# Shaping a two-helix minibinder against Rpc25

The surface this binder covers is a largely nonpolar patch, formed by the target's N-terminal strand, neighboring strands and a loop bearing leucine and phenylalanine, with polar side chains around its rim. The target is an RNA polymerase III subunit Rpc25 domain-containing protein from Baetidae, and the sequence may represent just one domain of it.

Target: MFTLRTFKMVVKIEPRLFGKNRNEAIATELNKKLANKVVINVGLCICLYDVTDIGVAHLIPGDGSAHLKVTFRYVVFCPFKEETIEGKVKLCDSEGIHVSLTFFDDIIIPPMHMQCPSKFNEAQSTWVWLYKVDPESEPVEMVVEKGDDIRFKVVELEFNDTTPKPADQTAGAILDTSKDTPFRIIAKISESGLGLPSWWNQEADDAEEEEEEDAMDVDQEEDC

Starting binder, 64 residues: NPPPNHPMNRRELRRLYRLLMAEIRELRRQIAAAEGGGRSAEELRRDLRMVQAYAEFVRAVLAQ

Computed backbone of the complex, before any changes:
């Protein structure tokens, strides 16, 4: 989920900072360019981790600044596909379950990525998985609602260039800003162990009882 | 072929937490300086909220 990414950039530093404060000045400029920003096809940039190489300084006549090629590692939020992550349900609507990681809110679990069958309860703003222990039992309602802890798996990362047009406002009256996020995660909970963590605690207790009762006899093929 | 991104281990996450806390302290100093000089600090306050959110999440991950 949090990753280190190597970058190479030219950094412009005022010559008075080049001495003992050079490393601090470099860090300040790199964070100014990258921190708290989505870089298309990279992820959400968090902060500088370290500087691995600082090239030869070049002074540009008339500019008054030193230009340095810097190789560095930056901390990036960019989950891998199939990575399991825990977050909190931000809201539920007909489009799916929206999840928050506190710092990142553009995560959706669409209905096609939920356990089957699941239905949206409009009156309660909840998603409900109708779980059957066996085909003849009455379904147990496994409810997902705002504020629940939720474990999900990453299916897809979407990057969109959302650079606004400064002078053209003709389309602004019908904009769907929910679709204009530069970085969105599509996720699933349809696999075993996903969804609410509390859904699986009872299974651990049941497995312990079965192991104590009969599991050892099954493991001994000599009894056959 | 190694991936372009490298997953962070717990030691690296602990260092990340220290880096985030240092940035919080620096942003607070810059906000105080800007407001003491009669300048707007709105962008700095936005950055501070983001870094605080990162720090809270990293702390929660490390507590697991």
């Amino acid at each position: 989920m949090f990753t280190l990414r190597t970058f190479k950039m030219v950094v412009k530093i005022e010559p008075r900072l080049f001495g003992k404060n050079r490393n601090e000045a470099i860090a300040t400029e790199l964070n100014k360019k990258l921190a708290n920003k989505v870089v298309i096809n990279v992820g959400l940039c968090i902060c500088l981790y370290d500087v691995t190489d600082i090239g030869v300084a070049h002074l540009i006549p008339g500019d008054g600044s030193a230009h340095l090629k810097v190789t560095f590692r930056y901390v990036v939020f960019c989950p891998f596909k199939e990575e399991t992550i825990e977050g909190k349900v931000k809201l539920c609507d007909s489009e799916g379950i929206h999840v928050s990681l506190t710092f990142f809110d553009d995560i959706i679990i669409p209905p096609m990525h939920m356990q089957c069958p699941s239905k949206f309860n409009e009156a309660q703003s909840t998603w409900v998985w109708l779980y059957k222990v066996d085909p003849e039992s009455e379904p147990v309602e496994m409810v997902v609602e705002k504020g629940d802890d939720i474990r999900f798996k990453v299916v897809e990362l979407e990057f969109n260039d959302t650079t606004p047009k400064p002078a053209d406002q003709t389309a602004g009256a019908i904009l769907d800003t929910s679709k204009d996020t530069p970085f969105r995660i599509i996720a699933k909970i349809s696999e075993s162990g996903l969804g609410l963590p509390s859904w699986w605690n009872q299974e651990a207790d049941d497995a312990e009882e079965e192991e104590e009762e009969d599991a050892m006899d099954v493991d001994q093929e000599e009894d056959c | 072929n190694p991936p372009p991104n490298h997953p962070m281990n717990r030691r690296e996450l602990r260092r990340l937490y220290r880096l985030l806390m240092a940035e919080i302290r620096e942003l607070r100093r810059q906000i105080a300086a800007a407001e003491g000089g009669g300048r707007s600090a709105e962008e700095l306050r936005r950055d501070l909220r983001m870094v605080q959110a990162y720090a809270e999440f990293v702390r929660a991950v490390l507590a697991q």

All structures and effects on binding here are a model's predictions, presumably reasonable but not measured.

The binder consists of an N-terminal loop and two helices. In the loop, H6 and M8 form backbone hydrogen bonds with target L4 and F2, respectively. Helix 1 lays E12, R15 and L19 against target Y49, and L16 against target V75. On helix 2, A53, Y54 and F57 gather around target F103. Each step alters the working design, the best one so far, and is compared with it.

## Step 1: P4E + F57L

P4E + F57L leaves predicted binding about the same. Binder E4 makes a backbone hydrogen bond with target T6, while binder N5 loses its contacts with target T3 and R5. Leucine at 57 still reaches target M1, F2 and F103, but not L101. Gains and losses may cancel, and neither change is kept.

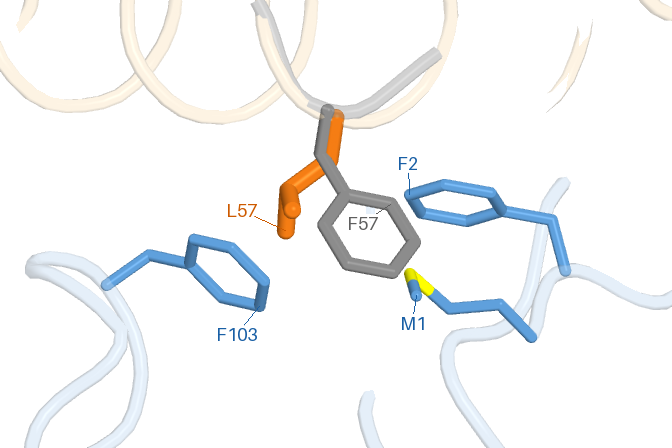
F57L beside target M1, F2 and F103, with the old binder laid onto the new pose; the old side chain is gray, the new one orange and the target residues blue. The close-ups each come from a single predicted structure, whose polar contacts are dashed; the text follows the consensus of the predictions, so the two can differ.

## Step 2: A53G

A53G gives a better predicted binder. Alanine rests against target T102 and F103, whereas glycine only grazes them. Glycine usually costs a helix some stability, so the gain suggests that space is tight here and that losing the methyl group lets helix 2 settle more comfortably against the target loop. G53 joins the working design.

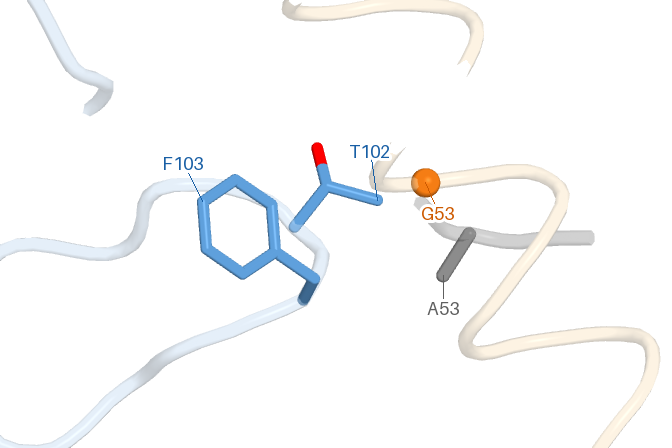
A53G next to target T102 and F103.

## Step 3: M21R + Q52E

With M21R + Q52E, the ranking is essentially unchanged. Neither binder position has a lasting contact with the target before or after, so the new charges appear to have no partner across the interface. The pair is set aside.

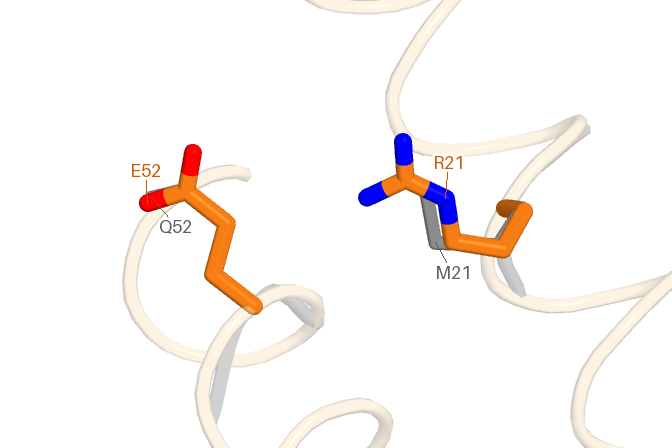
M21R and Q52E, with no target residue near enough to be drawn.

## Step 4: E12R + L16F + D47S

Predicted binding is much weaker with E12R + L16F + D47S. Binder R12 keeps the contact with target Y49 and adds L4, but brings a positive charge close to target R73. Phenylalanine at 16 extends beyond target F2 and V75 to I46 and C47, while serine at 47 gives up the aspartate's hydrogen bond to target N36. Repulsion, crowding and the lost bond are all plausible causes and cannot be separated here. All three changes are discarded.

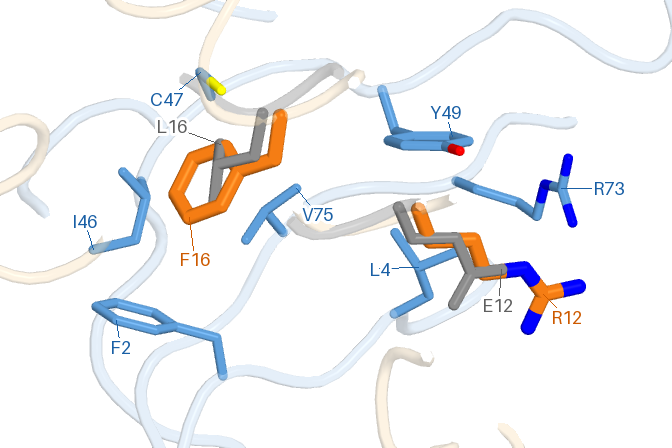
L16F and E12R among target F2, L4, I46, C47, Y49, R73 and V75.

## Step 5: H6R + Y54A

H6R + Y54A is expected to help. Binder R6 only brushes the target, without the histidine's backbone hydrogen bond to target L4. Alanine at 54 retains target F103 but surrenders the tyrosine's hydrogen bond to N36 and its contacts with L44 and I46.

Elsewhere, binder L20 now meets target C47, binder R39 meets target K32, and binder E43 forms a salt bridge with target K37. Removing the bulky ring may allow both helices to seat better, although this step alone cannot assign the credit. Both changes are carried forward.

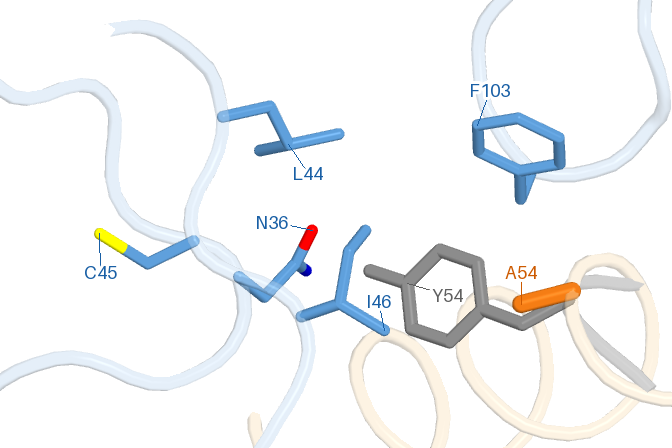
Y54A with target N36, L44, C45, I46 and F103.

## Step 6: M8L + G37A + G53A

M8L + G37A + G53A ranks level with the working design. Binder L8 preserves the backbone bond to target F2 and the methionine's side-chain contacts except Y49. Binder A37 loses the glycine's backbone bond to target K32, and A53 again leans on target T102 and F103. Undoing the helpful change of step 2 shows no net cost, so either another change compensates or glycine matters less in this setting. The working design stays as it is.

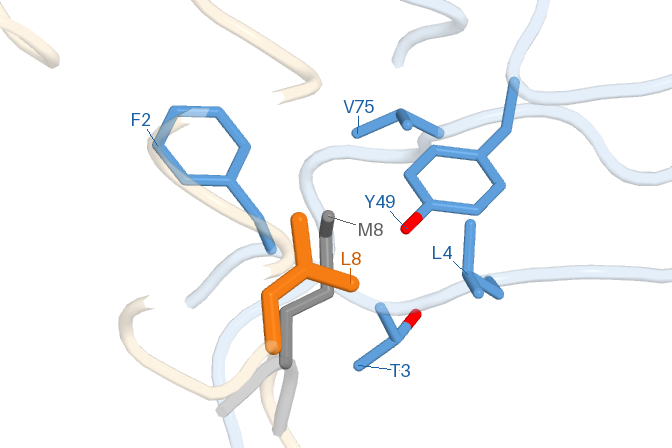
M8L alongside target F2, T3, L4, Y49 and V75.

## Step 7: M8L + E43Q + D47V

By the model, M8L + E43Q + D47V is more likely to bind. Binder L8 holds the backbone bond to target F2 and lies against F2, T3 and L4, no longer reaching Y49 or V75. Glutamine at 43 loses the salt bridge with target K37, and valine at 47 trades the hydrogen bond to target N36 for a light touch on A35 and N36.

Meanwhile, binder E23 comes against target N31, and the backbone of binder G53 hydrogen-bonds to target T102. Burying charged groups is costly, so removing two carboxylates may be worth more than the bonds they made, but no single change can be credited. All three enter the working design.

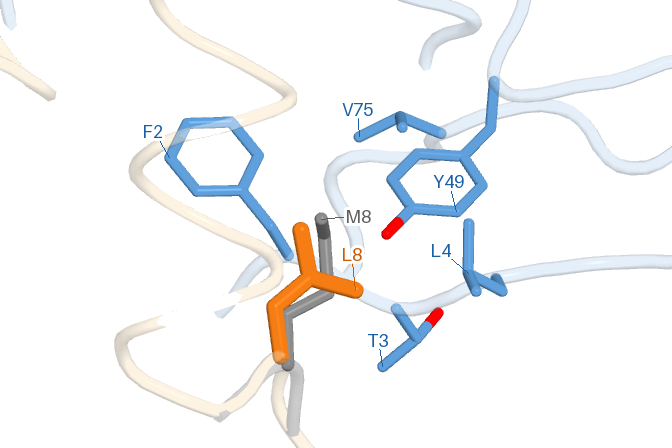
M8L and the surrounding target residues F2, T3, L4, Y49 and V75.

## Step 8: L16T + Q43F + F57M

L16T + Q43F + F57M makes no appreciable difference to predicted binding. The smaller threonine at 16 keeps target V75 but loses F2, and binder F43 merely skims target K32 and K37. Methionine at 57 reaches the same target residues as phenylalanine, suggesting that a flexible nonpolar chain can substitute for the ring. The hydrogen bonds from binder E23 and G53 disappear without a net penalty. None of the changes is retained.

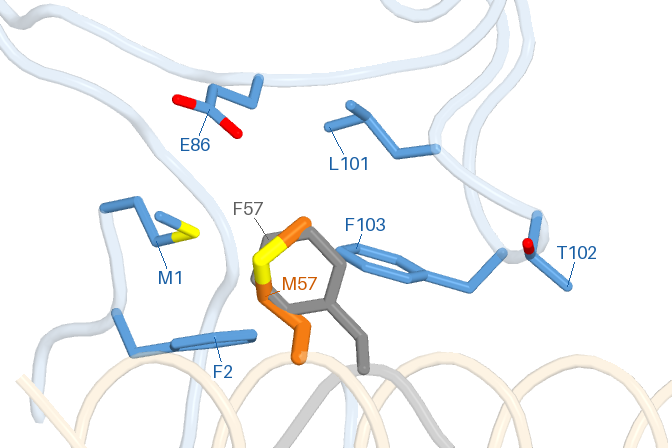
F57M near target M1, F2, E86, L101, T102 and F103.

## Step 9: N5I + R15I

N5I + R15I is neither a better nor a poorer predicted binder. Binder I5 adds target R5 to the existing contact with T3. Binder I15 still lies against target Y49 but cannot make the arginine's hydrogen bond to its backbone. Nonpolar contact with the ring may be enough at 15, or the two effects may offset each other. The pair is not adopted.

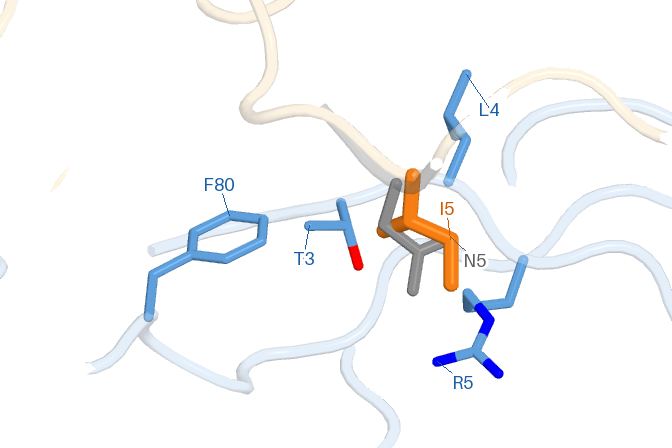
N5I beside target T3, L4, R5 and F80.

## Step 10: A54L

A54L ranks far worse. Leucine reaches target F2 and I46 as well as F103, but the binder shifts on the target, and binder L20 and E23 lose their contacts with target C47 and N31. A larger side chain here seems to act as a wedge, gaining local contact at the expense of helix 1. That reading also fits the gain when tyrosine was removed. Alanine stays.

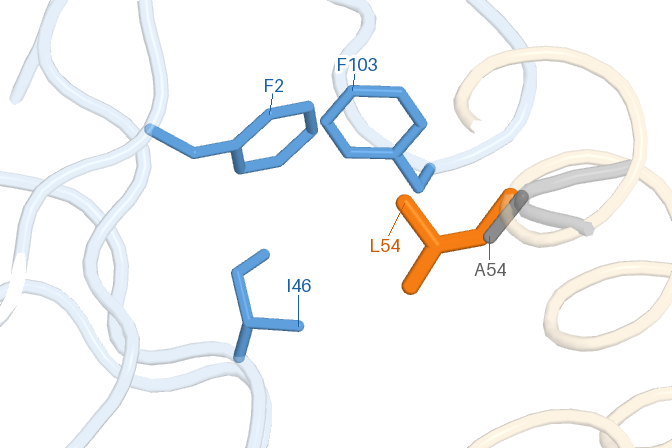
A54L against target F2, I46 and F103, with the old binder laid onto the new pose.

## Step 11: R15K + E23A

Predicted binding holds steady with R15K + E23A. Binder K15 remains against target Y49 without the backbone hydrogen bond, and A23 lets go of target N31 entirely. These polar links appear to contribute little, perhaps because water can replace them at the rim. The working design keeps R15 and E23.

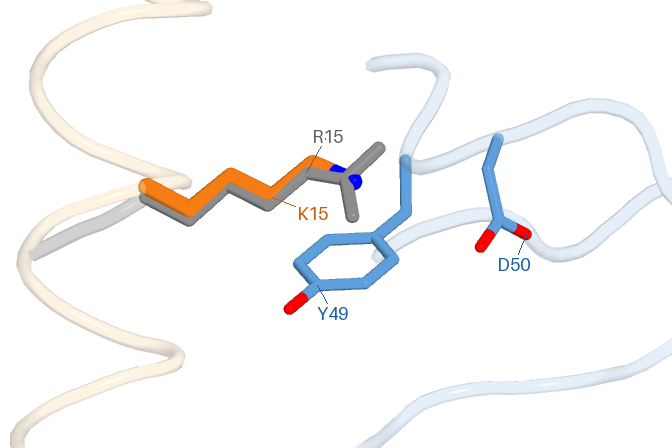
R15K next to target Y49 and D50.

## Step 12: P7I + A54Y

P7I + A54Y is a much poorer predicted binder. Binder I7 touches target F80 as the proline does. Tyrosine at 54 recovers its hydrogen bond to target N36 and its contact with I46, and binder R6 gains a backbone bond to target L4. However, binder L8 loses its backbone bond to target F2, L16 loses target F2, and L20 loses target C47. Step 10 makes bulk at 54 the likelier cause, though losing the proline's rigidity may contribute. Both changes are dropped.

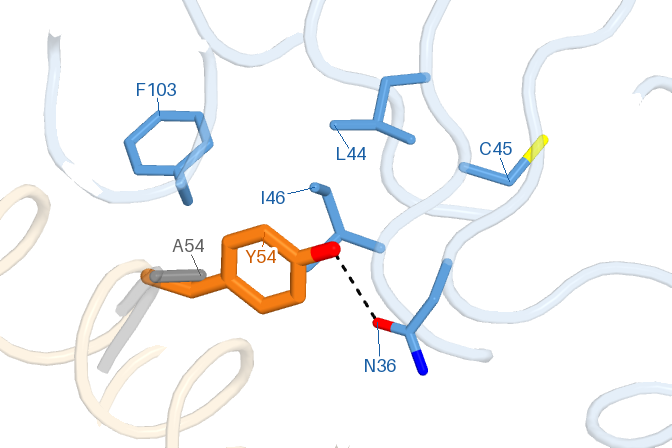
A54Y with target N36, L44, C45, I46 and F103.

## Step 13: E12T

E12T is expected to hurt. Threonine still contacts target Y49, but the backbone bond between binder L8 and target F2 is lost. The link to the loop is not evident from the contacts. Glutamate's negative charge may suit the neighborhood of target R73, which would also fit the result with arginine in step 4. E12 remains.

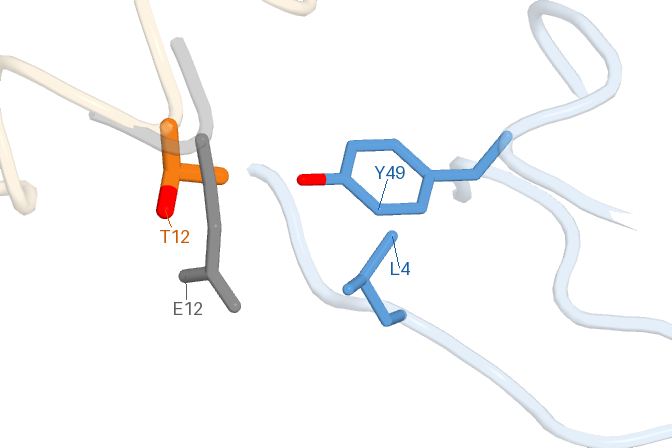
E12T beside target L4 and Y49.

## Step 14: L8P + F57W

With L8P + F57W, the model finds binding far less likely. Proline has no backbone NH to donate, and binder position 8 loses both its hydrogen bond to target F2 and its contacts with F2, T3 and L4. Tryptophan at 57 meets the same target residues as phenylalanine, while binder L20 comes away from target C47. The detached loop residue is the more obvious explanation, but the larger ring may also crowd the site. Neither change is kept.

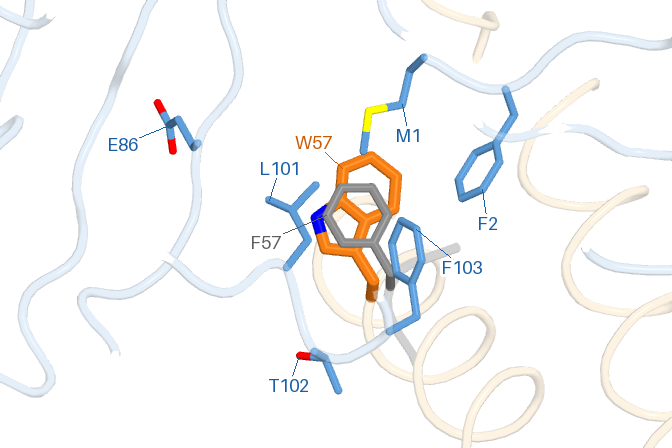
F57W near target M1, F2, E86, L101, T102 and F103.

## Step 15: R46K

R46K has no clear effect on the ranking. Binder R46 only grazes target N36 and S178, and lysine only grazes N36. Exchanging one long, positive side chain for another at the periphery probably alters little, and R46 is left in place.

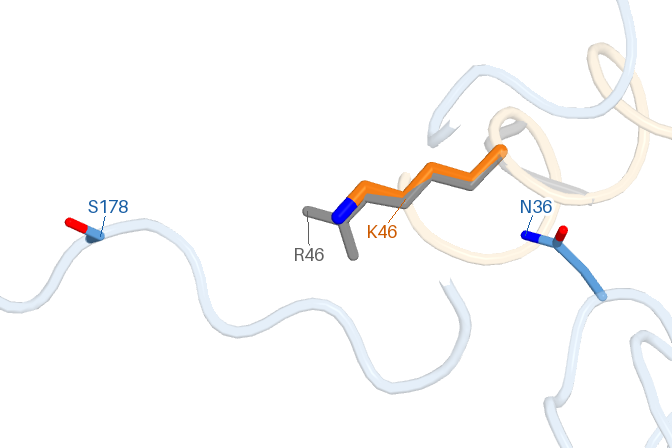
R46K with target N36 and S178.

## Step 16: R6H

R6H leaves predicted binding much as it is. Both side chains make only fleeting contact with the target's N-terminal strand, and histidine does not restore the original backbone bond to target L4. This reversal suggests that the gain in step 5 came mainly from Y54A. R6 stays.

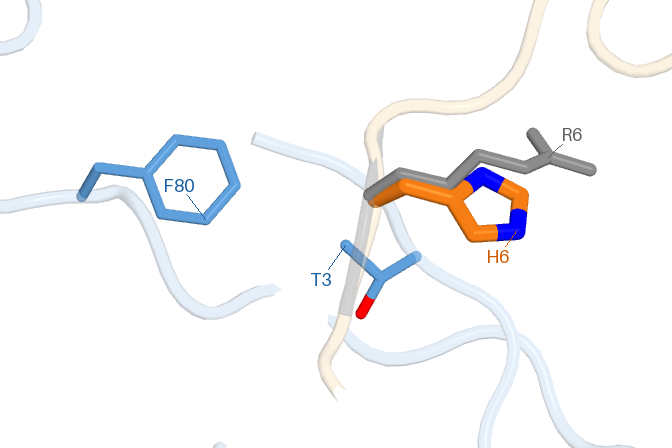
R6H beside target T3 and F80.

## The resulting design

The best design is the one from step 7, carrying H6R + M8L + E43Q + D47V + A53G + Y54A. It ranks far better than the starting binder, and the model is confident of its interface.

Final binder: NPPPNRPLNRRELRRLYRLLMAEIRELRRQIAAAEGGGRSAEQLRRVLRMVQGAAEFVRAVLAQ

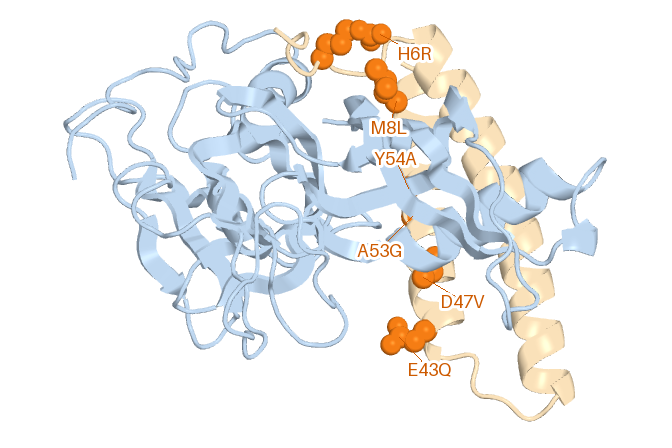
The whole final complex, with the target pale blue, the binder pale orange and the side chains that differ from the start as orange spheres.

## What this target wants from a binder

The predictions favor a close nonpolar fit around target F2 and F103, with small residues where helix 2 meets the target loop. Alanine suits binder position 54, and glycine at 53 has a less consistent advantage. Position 57 covers target M1, F2, L101 and F103 with phenylalanine, though leucine and methionine appear tolerated in combination with other changes.

Binder position 8 favors leucine or methionine, with a backbone free to hydrogen-bond to target F2. Along helix 1, glutamate is preferred at 12, while L16, L19 and L20 supply nonpolar contact with target F2, V75, Y49 and C47. The polar bonds from binder 15 and 23 look dispensable, and neutral residues at 43 and 47 are compatible with the best predicted binding.

The clearest things to avoid are bulk at binder position 54 and threonine in place of E12. Proline at 8 and a positive charge facing target R73 are also suspect, although each appears only alongside other changes. On this surface, the model favors side chains that let the loop and both helices sit down together, even when larger ones would touch more of the target.